Scientist: The target is an acyl-CoA thioesterase from Pseudonocardiaceae, possibly just one domain of it. Our binder is a nanobody.

Target sequence: MSHTLTHRVPFADTDASGRIHWSSVFRWVELAEHELLRAAGVVDVGPFPRRAAEVSYLRGLAAGDEVEIRLDVVRTGRTSVTYGWQVTRDGEVCVEGGHTVVHVDGDGRPAPWPVPAAVSPGR

Starting nanobody: DVQLVESGGGVVQPGGSLRLSCVASGYTVSRSSNGWYRQAPGKEREKVAHIGLYGSPDYADSAKGRFTISRDESKNTVYLQMNSLRPEDTAAYYCRAFVFDRLRAYWGQGTLVTVSS

Modelled complex:
């Protein structure tokens, strides 16, 4: 299961060095994740706290760069999903990582993931 | 547990070829991104090749056209085919894997490549 998002890096996503702020990639990946969830019929994104994340920054990105974000479901648990993702520029992987999301109920406790075992919308 | 074991290093003349292997255990290579890095004496470790989650390889400029990274899922192994070797390719070569369902990077112990006349 996968989702792809294209993004042109705006100046607002950069820091004083002229390269992207280290945290900007999380906003791009989260957008791709939310698009995946919405396509699966999950409209309320509130009950999906993050449990863990890891990122490797392999090449610098700057304002004006055209990137492609590919996000894949790489592990499905009863109450959690782990996504793997890559950010590429001209086919070259510039950032890669993954994160785990837990579904929670109204009391903040882990609850069954709200979509079937084919958790991501079809591609 | 997760382990990466490199092999295939050695001594070769300029223009020669070597194939490095990185045998993975404790995870499936199709569920990871994989790379080869190298470090020459007195130099910083540098990326040589990378293959993404679904097989989107990329290379350092110094390796393009000469090196090929690949995965063999049946052997749970990542390869680096190195052709047209040059003395400046002399380095310790390290396999790296980012295992997405564990959210962790792992490194092998390295294999030495020496290119000399």
């Amino acid at each position: 299961m996968s989702h792809t998002l294209t993004h042109r890096v705006p100046f607002a996503d950069t820091d004083a060095s002229g390269r992207i702020h280290w945290s900007s990639v999380f906003r791009w990946v989260e957008l791709a994740e939310h698009e995946l969830l919405r396509a699966a019929g999950v409209v309320d994104v509130g009950p999906f706290p993050r449990r863990a994340a890891e990122v490797s920054y392999l090449r610098g990105l700057a304002a004006g760069d055209e990137v492609e974000i590919r996000l894949d479901v790489v592990r499905t648990g009863r109450t959690s999903v782990t996504y793997g993702w890559q950010v590429t520029r001209d086919g070259e992987v510039c950032v890669e990582g993954g994160h785990t999301v837990v579904h929670v109920d109204g009391d903040g406790r882990p609850a069954p993931w709200p979509v079937p075992a084919a958790v991501s919308p079809g591609r | 547990d997760v382990q990466l074991v490199e092999s295939g290093g050695g001594v070769v003349q300029p223009g020669g070829s070597l194939r490095l292997s990185c045998v993975a255990s404790g995870y499936t290579v199709s569920r990871s991104s994989n790379g080869w890095y190298r470090q020459a004496p007195g130099k910083e470790r540098e990326k040589v090749a990378h293959i993404g989650l679904y097989g989107s390889p990329d290379y350092a400029d110094s390796a393009k056209g000469r090196f090929t990274i690949s995965r063999d899922e049946s052997k749970n192994t990542v390869y680096l085919q190195m052709n047209s070797l040059r003395p400046e390719d002399t380095a310790a070569y390290y396999c790296r894997a980012f295992v997405f369902d564990r959210l962790r990077a792992y490194w092998g112990q390295g294999t030495l490549v020496t290119v000399s006349s």

Where is the site?

Colleague: Mostly across the target's strands, plus nearby loops and the C-terminal tail. All structures and outcomes here are computed, not measured. Numbering runs sequentially along each chain, with no antibody scheme, and each variant is compared with the incumbent, the best design so far.

Scientist: Is L53->F, in CDR2, harmful or helpful?

Colleague: Harmful, the prediction says. The binder's L53 hydrogen-bonds through its backbone to target Q86, and with phenylalanine no reliable pose emerges. That bond needs no particular side chain, so it doesn't explain the loss.

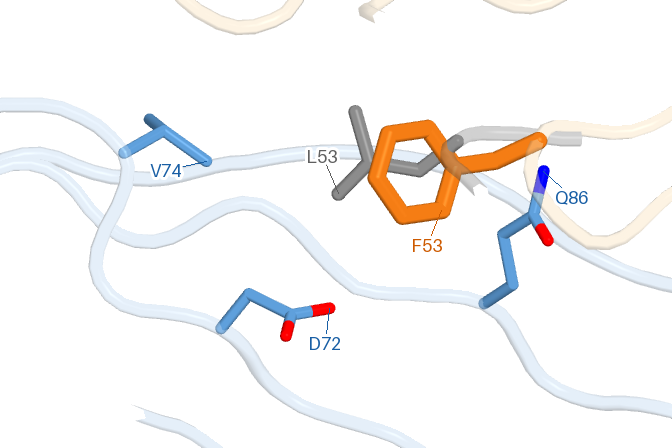
L53->F near target D72, V74 and Q86, with the old side chain gray, the new one orange and target residues blue. Dashes in these pictures mark polar contacts in a single prediction; the discussion ignores those that don't recur across predictions.

Scientist: Do G52->Q and D58->V, both in CDR2, harm or help the complex?

Colleague: They are predicted to harm it. Binder G52 only grazes target Q86, while D58 rests against target E92 despite their shared negative charge. Valine would remove that repulsion, yet the variant cannot be placed with confidence. Either mutation could be responsible.

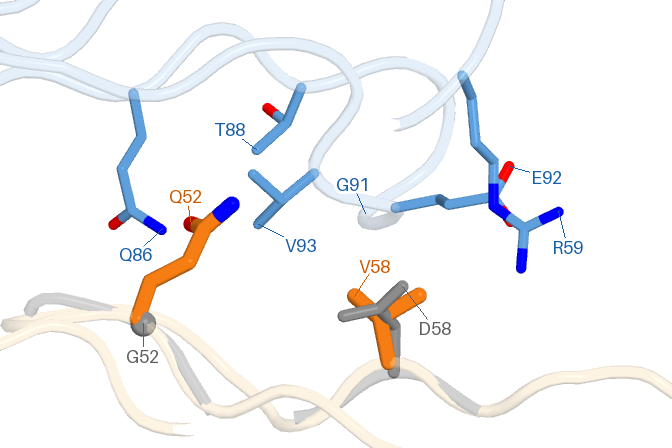
D58->V and G52->Q, laid onto the earlier pose, near target Q86, E92 and V93.

Scientist: Does S33->D, in CDR1, make the binder stick better?

Colleague: No, predicted binding worsens. The serine hydrogen-bonds to target E96. Aspartate would face that acid with another negative charge, which probably explains why no dependable pose is found.

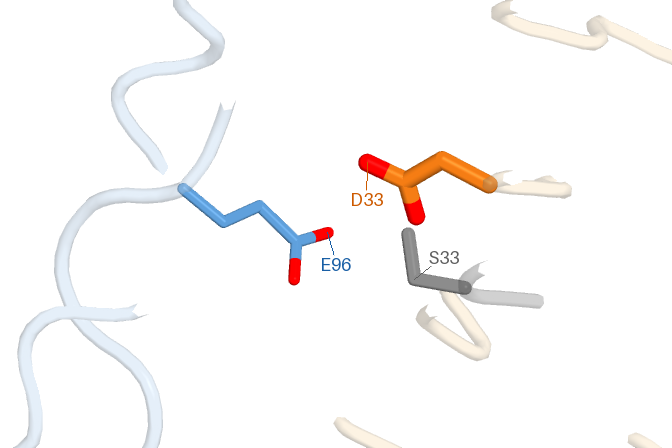
S33->D beside target E96.

Scientist: Do R96->E and R104->W, in CDR3, weaken or strengthen the grip?

Colleague: They weaken it in the model, leaving the pose uncertain. Binder R96 forms a salt bridge with target E96 and a hydrogen bond with target S56, whereas R104 merely brushes target E54. I suspect the charge reversal at 96, but the tryptophan isn't cleared.

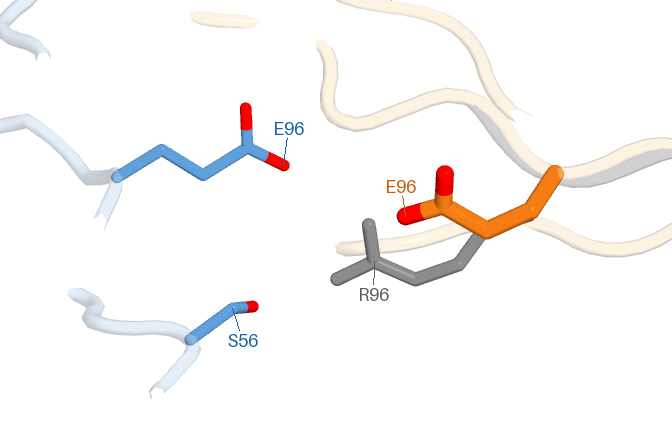
R96->E, laid onto the earlier pose, with target S56 and E96.

Scientist: Is F100->P, in CDR3, harmful or helpful?

Colleague: Helpful, by prediction, so this becomes the incumbent. Phenylalanine lay against target V74, G84 and G97; proline keeps only V74. Binder Y54 gains packing with target Q86, and L103 with target E54, while binder R31 loses its hydrogen bond to V74's backbone and D101 its packing against target R75. Proline restricts the backbone, so it may hold the loop in a useful shape.

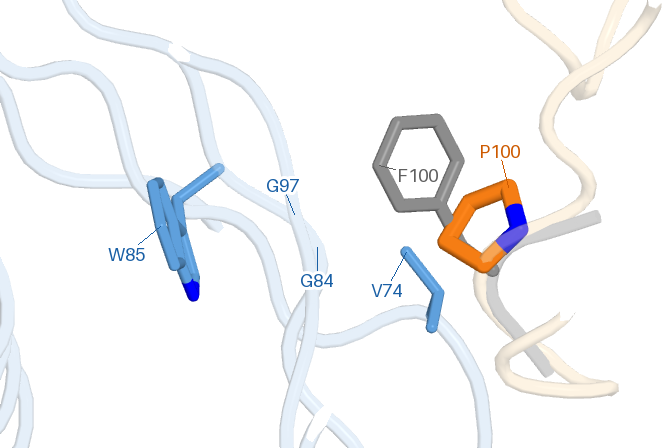
F100->P with target V74, G84 and G97.

Scientist: Is L103->V, also in CDR3, bad or good for the complex?

Colleague: Very bad, as modelled. The leucine nestles against target A52, A53, E54, G98 and H99, and valine yields no trustworthy pose. Shorter and branched nearer the backbone, it probably cannot fill the same space.

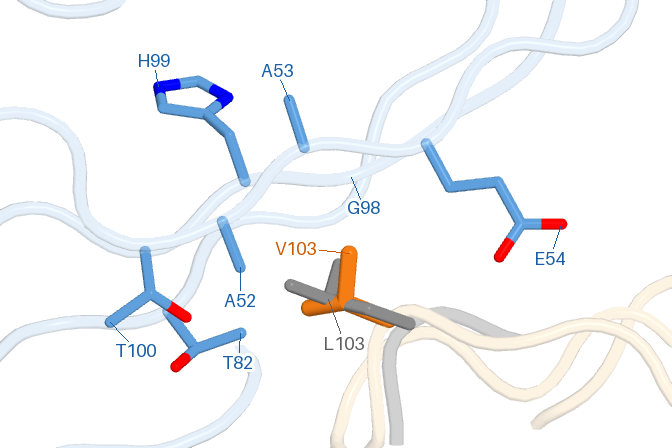
L103->V among target A52, A53, E54, G98 and H99.

Scientist: Would G52->F in CDR2 with P100->F in CDR3 improve binding?

Colleague: No, predicted binding is far worse. Binder G52 skims target Q86 and V93, and P100 leans on target V74; the variant has no convincing pose. It amounts to the starting design plus F52, and that design did have a pose, so the bulky ring at 52 is implicated.

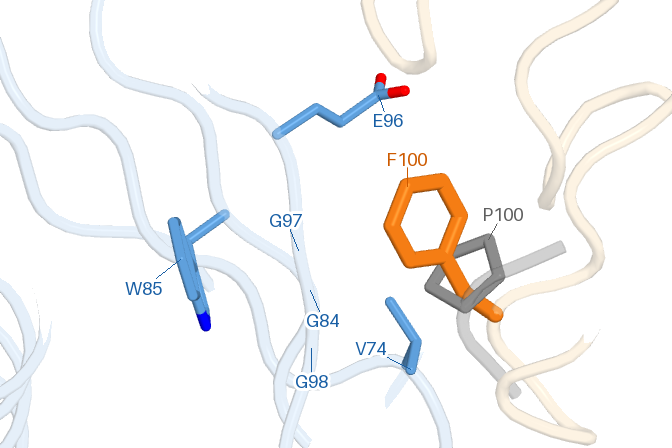
P100->F with target V74, G84 and G97.

Scientist: Do H50->K and L53->V, in CDR2, loosen or tighten the hold?

Colleague: They are expected to loosen it greatly, and the placement becomes unreliable. Binder H50 sits against target L58 and V93 and hydrogen-bonds to target E96. L53 touches target W85 and keeps its backbone bond to Q86. Lysine suits an acid in charge but may not replace the ring's fit, though valine could also be at fault.

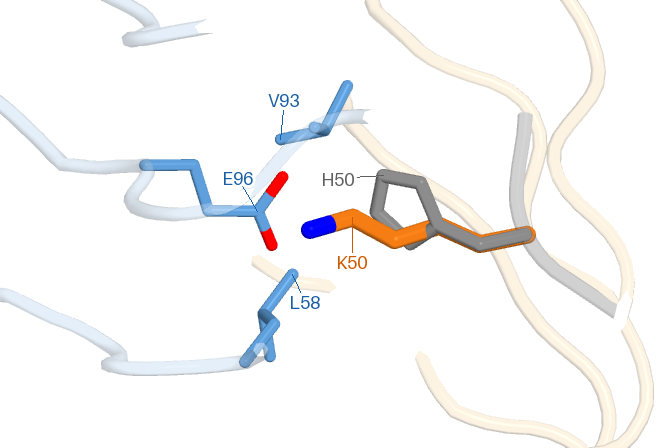
H50->K, laid onto the earlier pose, with target L58, V93 and E96.

Scientist: Are Y54->L in CDR2 and L103->N in CDR3 harmful or helpful?

Colleague: Very harmful, the model suggests, with no clear pose. The tyrosine lies against target R70, D72 and Q86, polar neighbours that may suit it better than leucine. Asparagine, meanwhile, puts a polar group where L103 packed around target A52 and G98. The effects can't be separated.

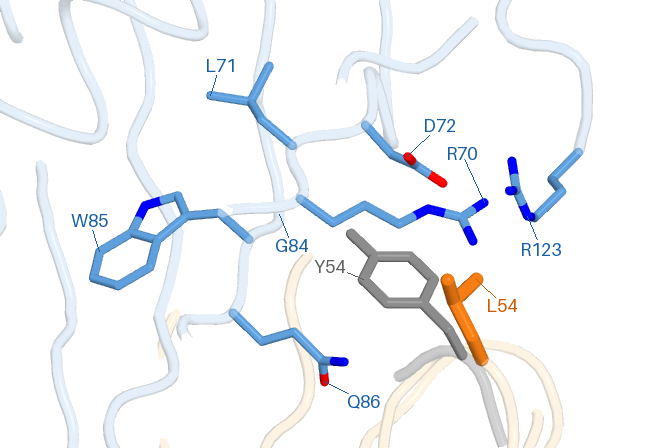
Y54->L, laid onto the earlier pose, with target R70, D72 and Q86.

Scientist: Do D58->G in CDR2 and R96->N in CDR3 hurt or help the complex?

Colleague: They hurt it badly in the prediction, and its arrangement is unresolved. In the incumbent, D58 touches target E92 and hydrogen-bonds to target V93's backbone. Glycine removes that side chain, and asparagine cannot keep R96's salt bridge to target E96. Either loss might suffice.

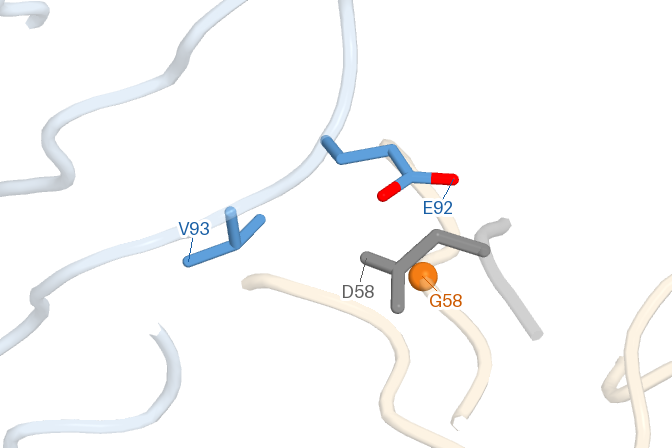
D58->G beside target E92 and V93.

Scientist: Does F98->Y, in CDR3, make the binder hold on better?

Colleague: No, it is predicted to bind worse. Both rings rest on target E54, E96 and G97, and tyrosine even adds a hydrogen bond to target G98's backbone. The contacts don't explain the drop; perhaps that bond fails to repay the cost of taking the hydroxyl out of water.

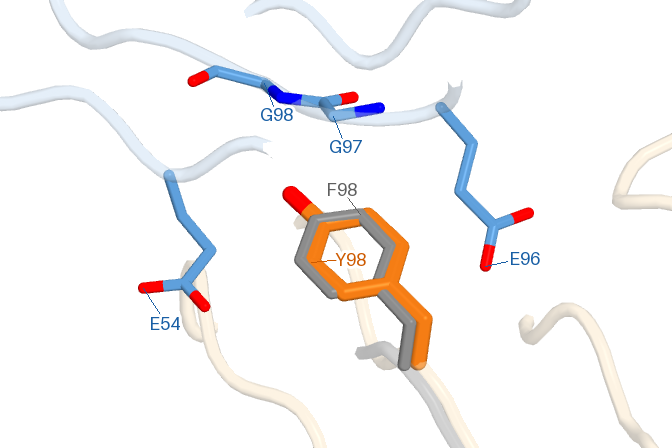
F98->Y with target E54, E96, G97 and G98.

Scientist: Do H50->L and G52->L, in CDR2, weaken or strengthen the grip?

Colleague: The computed grip is much weaker, with no credible pose. Leucine cannot supply H50's hydrogen bond to target E96, and at 52 it adds nonpolar bulk where glycine hardly met target Q86 and V93. Both are plausible causes.

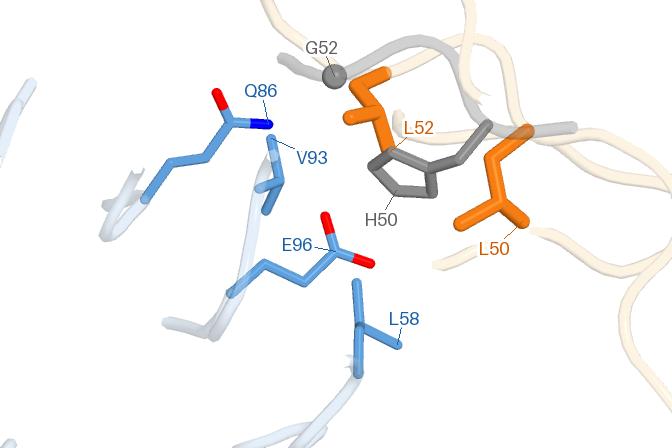
H50->L and G52->L with target L58, Q86, V93 and E96.

Scientist: Is L103->F, in CDR3, harmful or helpful?

Colleague: Strongly harmful, as predicted, and the binder's position is in doubt. Phenylalanine is hydrophobic too, but may be too large for leucine's spot by target A52, G98 and H99. Since valine also fared badly, shape seems to matter here.

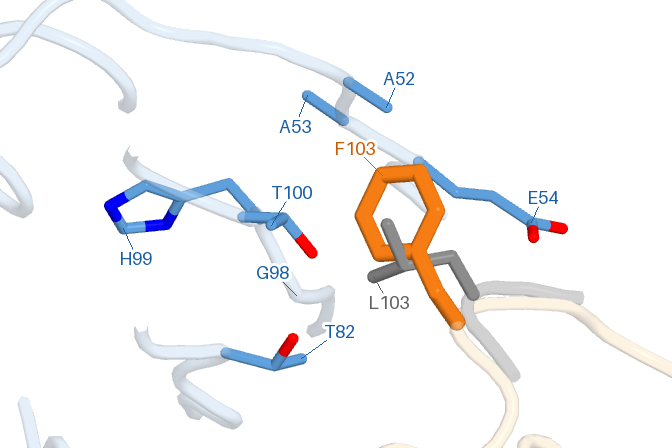
L103->F among target A52, E54, G98 and H99.

Scientist: Do L53->F in CDR2 and D101->E in CDR3 harm or help the complex?

Colleague: They are predicted to help, and both enter the incumbent. F53 packs against target Q86, replacing leucine's W85 contact and backbone bond to Q86. E101, like the aspartate, touches target V74 and bonds through its backbone to target R75. Binder L103 loses contact with target E54. L53->F alone hurt the starting design, so its effect may depend on P100 or E101, or the glutamate may supply the gain.

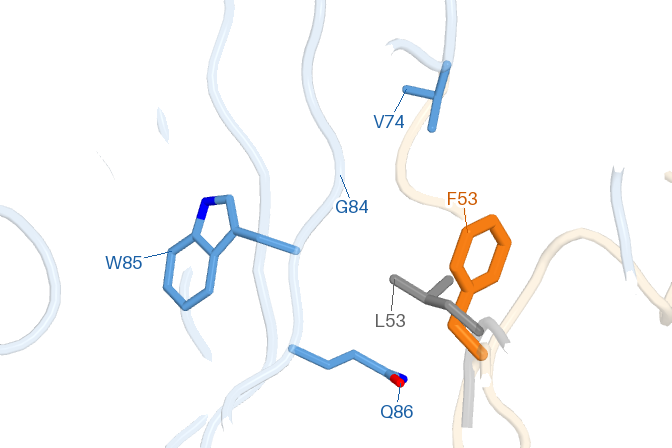
L53->F with target V74, W85 and Q86.

Scientist: Would F53->L in CDR2 with E101->G in CDR3 improve binding?

Colleague: No, modelled binding declines. Leucine trades packing on target Q86 for the backbone bond, while glycine scarcely reaches target V74 and R75. Binder L103 gains target A53 and E54 but loses T82; binder D58 loses its packing with target E92, and F98 with target E96. Glycine may slacken the loop, but neither mutation is isolated.

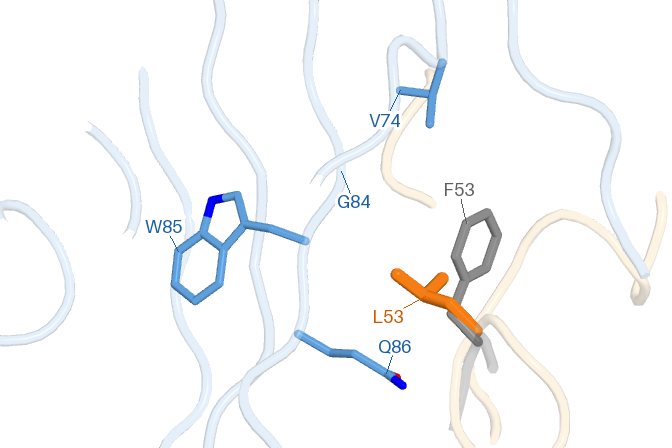
F53->L with target V74, W85 and Q86.

Scientist: Do R31->Y in CDR1 and G55->A in CDR2 weaken or strengthen the grip?

Colleague: Neither; the predicted grip is essentially unchanged, and the incumbent stays. R31 only brushed target V74 and the tail, whereas tyrosine lies along target S120, P121 and G122, hydrogen-bonding to the backbones of S120 and G122. Position 55 goes from grazing target R123 to grazing Q86, T88, G91 and V93. Binder Y54 loses a hydrogen bond to target D72, possibly offsetting the gains.

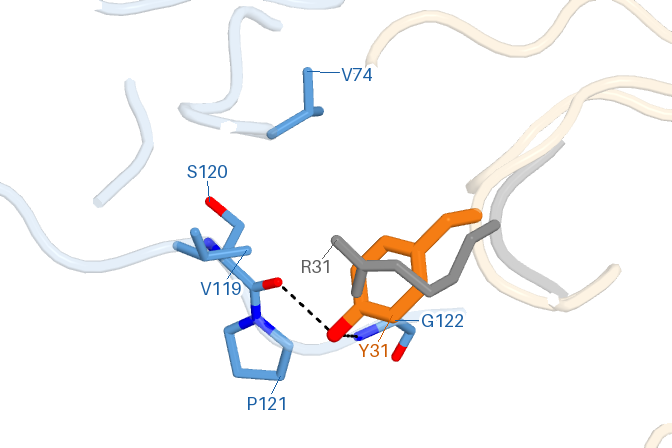
R31->Y with target V74, S120, P121 and G122.

Scientist: Are G52->D and D58->N, in CDR2, harmful or helpful?

Colleague: Very helpful, by prediction, and both are kept. Where glycine hardly touched target Q86, aspartate packs against it and forms a hydrogen bond. N58 preserves the contact with target E92 without the like charge, and binder K47, in the framework, gains a salt bridge to E92. Binder E101 loses its backbone bond to target R75. A new polar partner and relieved repulsion could both contribute, but the credit can't be divided.

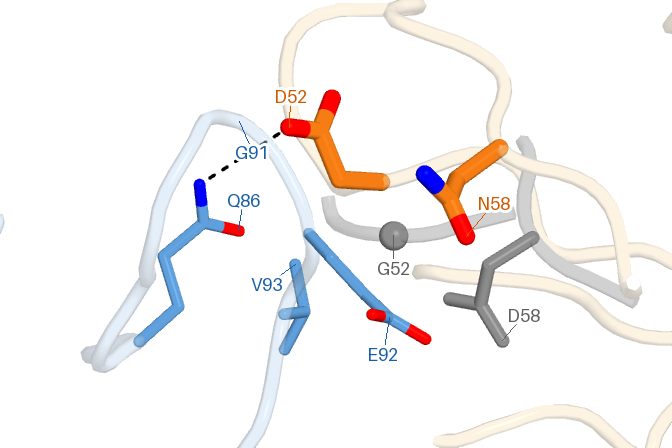
D58->N and G52->D with target Q86, E92 and V93.

Scientist: Which design is best overall?

Colleague: That last variant, carrying G52->D, L53->F, D58->N, F100->P and D101->E. It is predicted to bind far better than the start, with a confidently modelled interface.

Final nanobody: DVQLVESGGGVVQPGGSLRLSCVASGYTVSRSSNGWYRQAPGKEREKVAHIDFYGSPNYADSAKGRFTISRDESKNTVYLQMNSLRPEDTAAYYCRAFVPERLRAYWGQGTLVTVSS

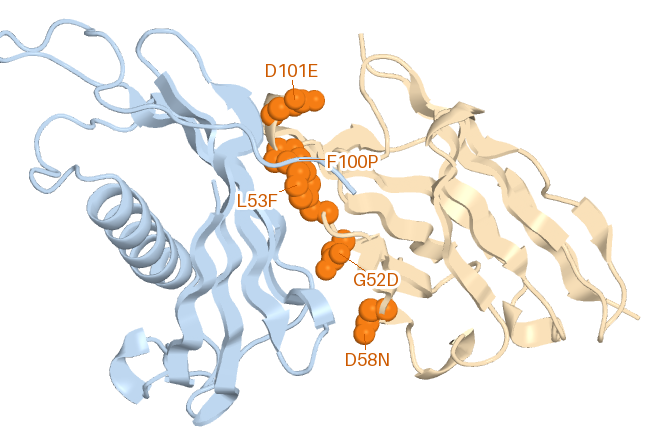
The whole final complex, with the target pale blue, the binder pale orange and side chains that differ from the start as orange spheres.

Scientist: So what does this target want from a binder?

Colleague: The predictions favor surrounding target E96 with hydrogen-bond donors and positive charge, as binder S33, H50 and R96 do. Beside them, they favor phenylalanine at binder 98 over target E54 and G97, leucine at 103 against target A52, T82, G98 and H99, and proline at 100 by target V74.

In CDR2, with the caveat that the evidence comes from paired mutations, they favor aspartate at 52 for target Q86, tyrosine at 54 for target R70 and D72, and neutral asparagine at 58 by target E92, which also pairs with binder K47. F53 and E101, both against target V74 in the final model, are supported only together.

The predictions argue against an acid facing target E96, a smaller or larger substitute for binder L103, a hydroxyl on binder F98 and probably nonpolar bulk at binder 52. Extra contacts alone, such as those with the target's tail, need not improve predicted binding.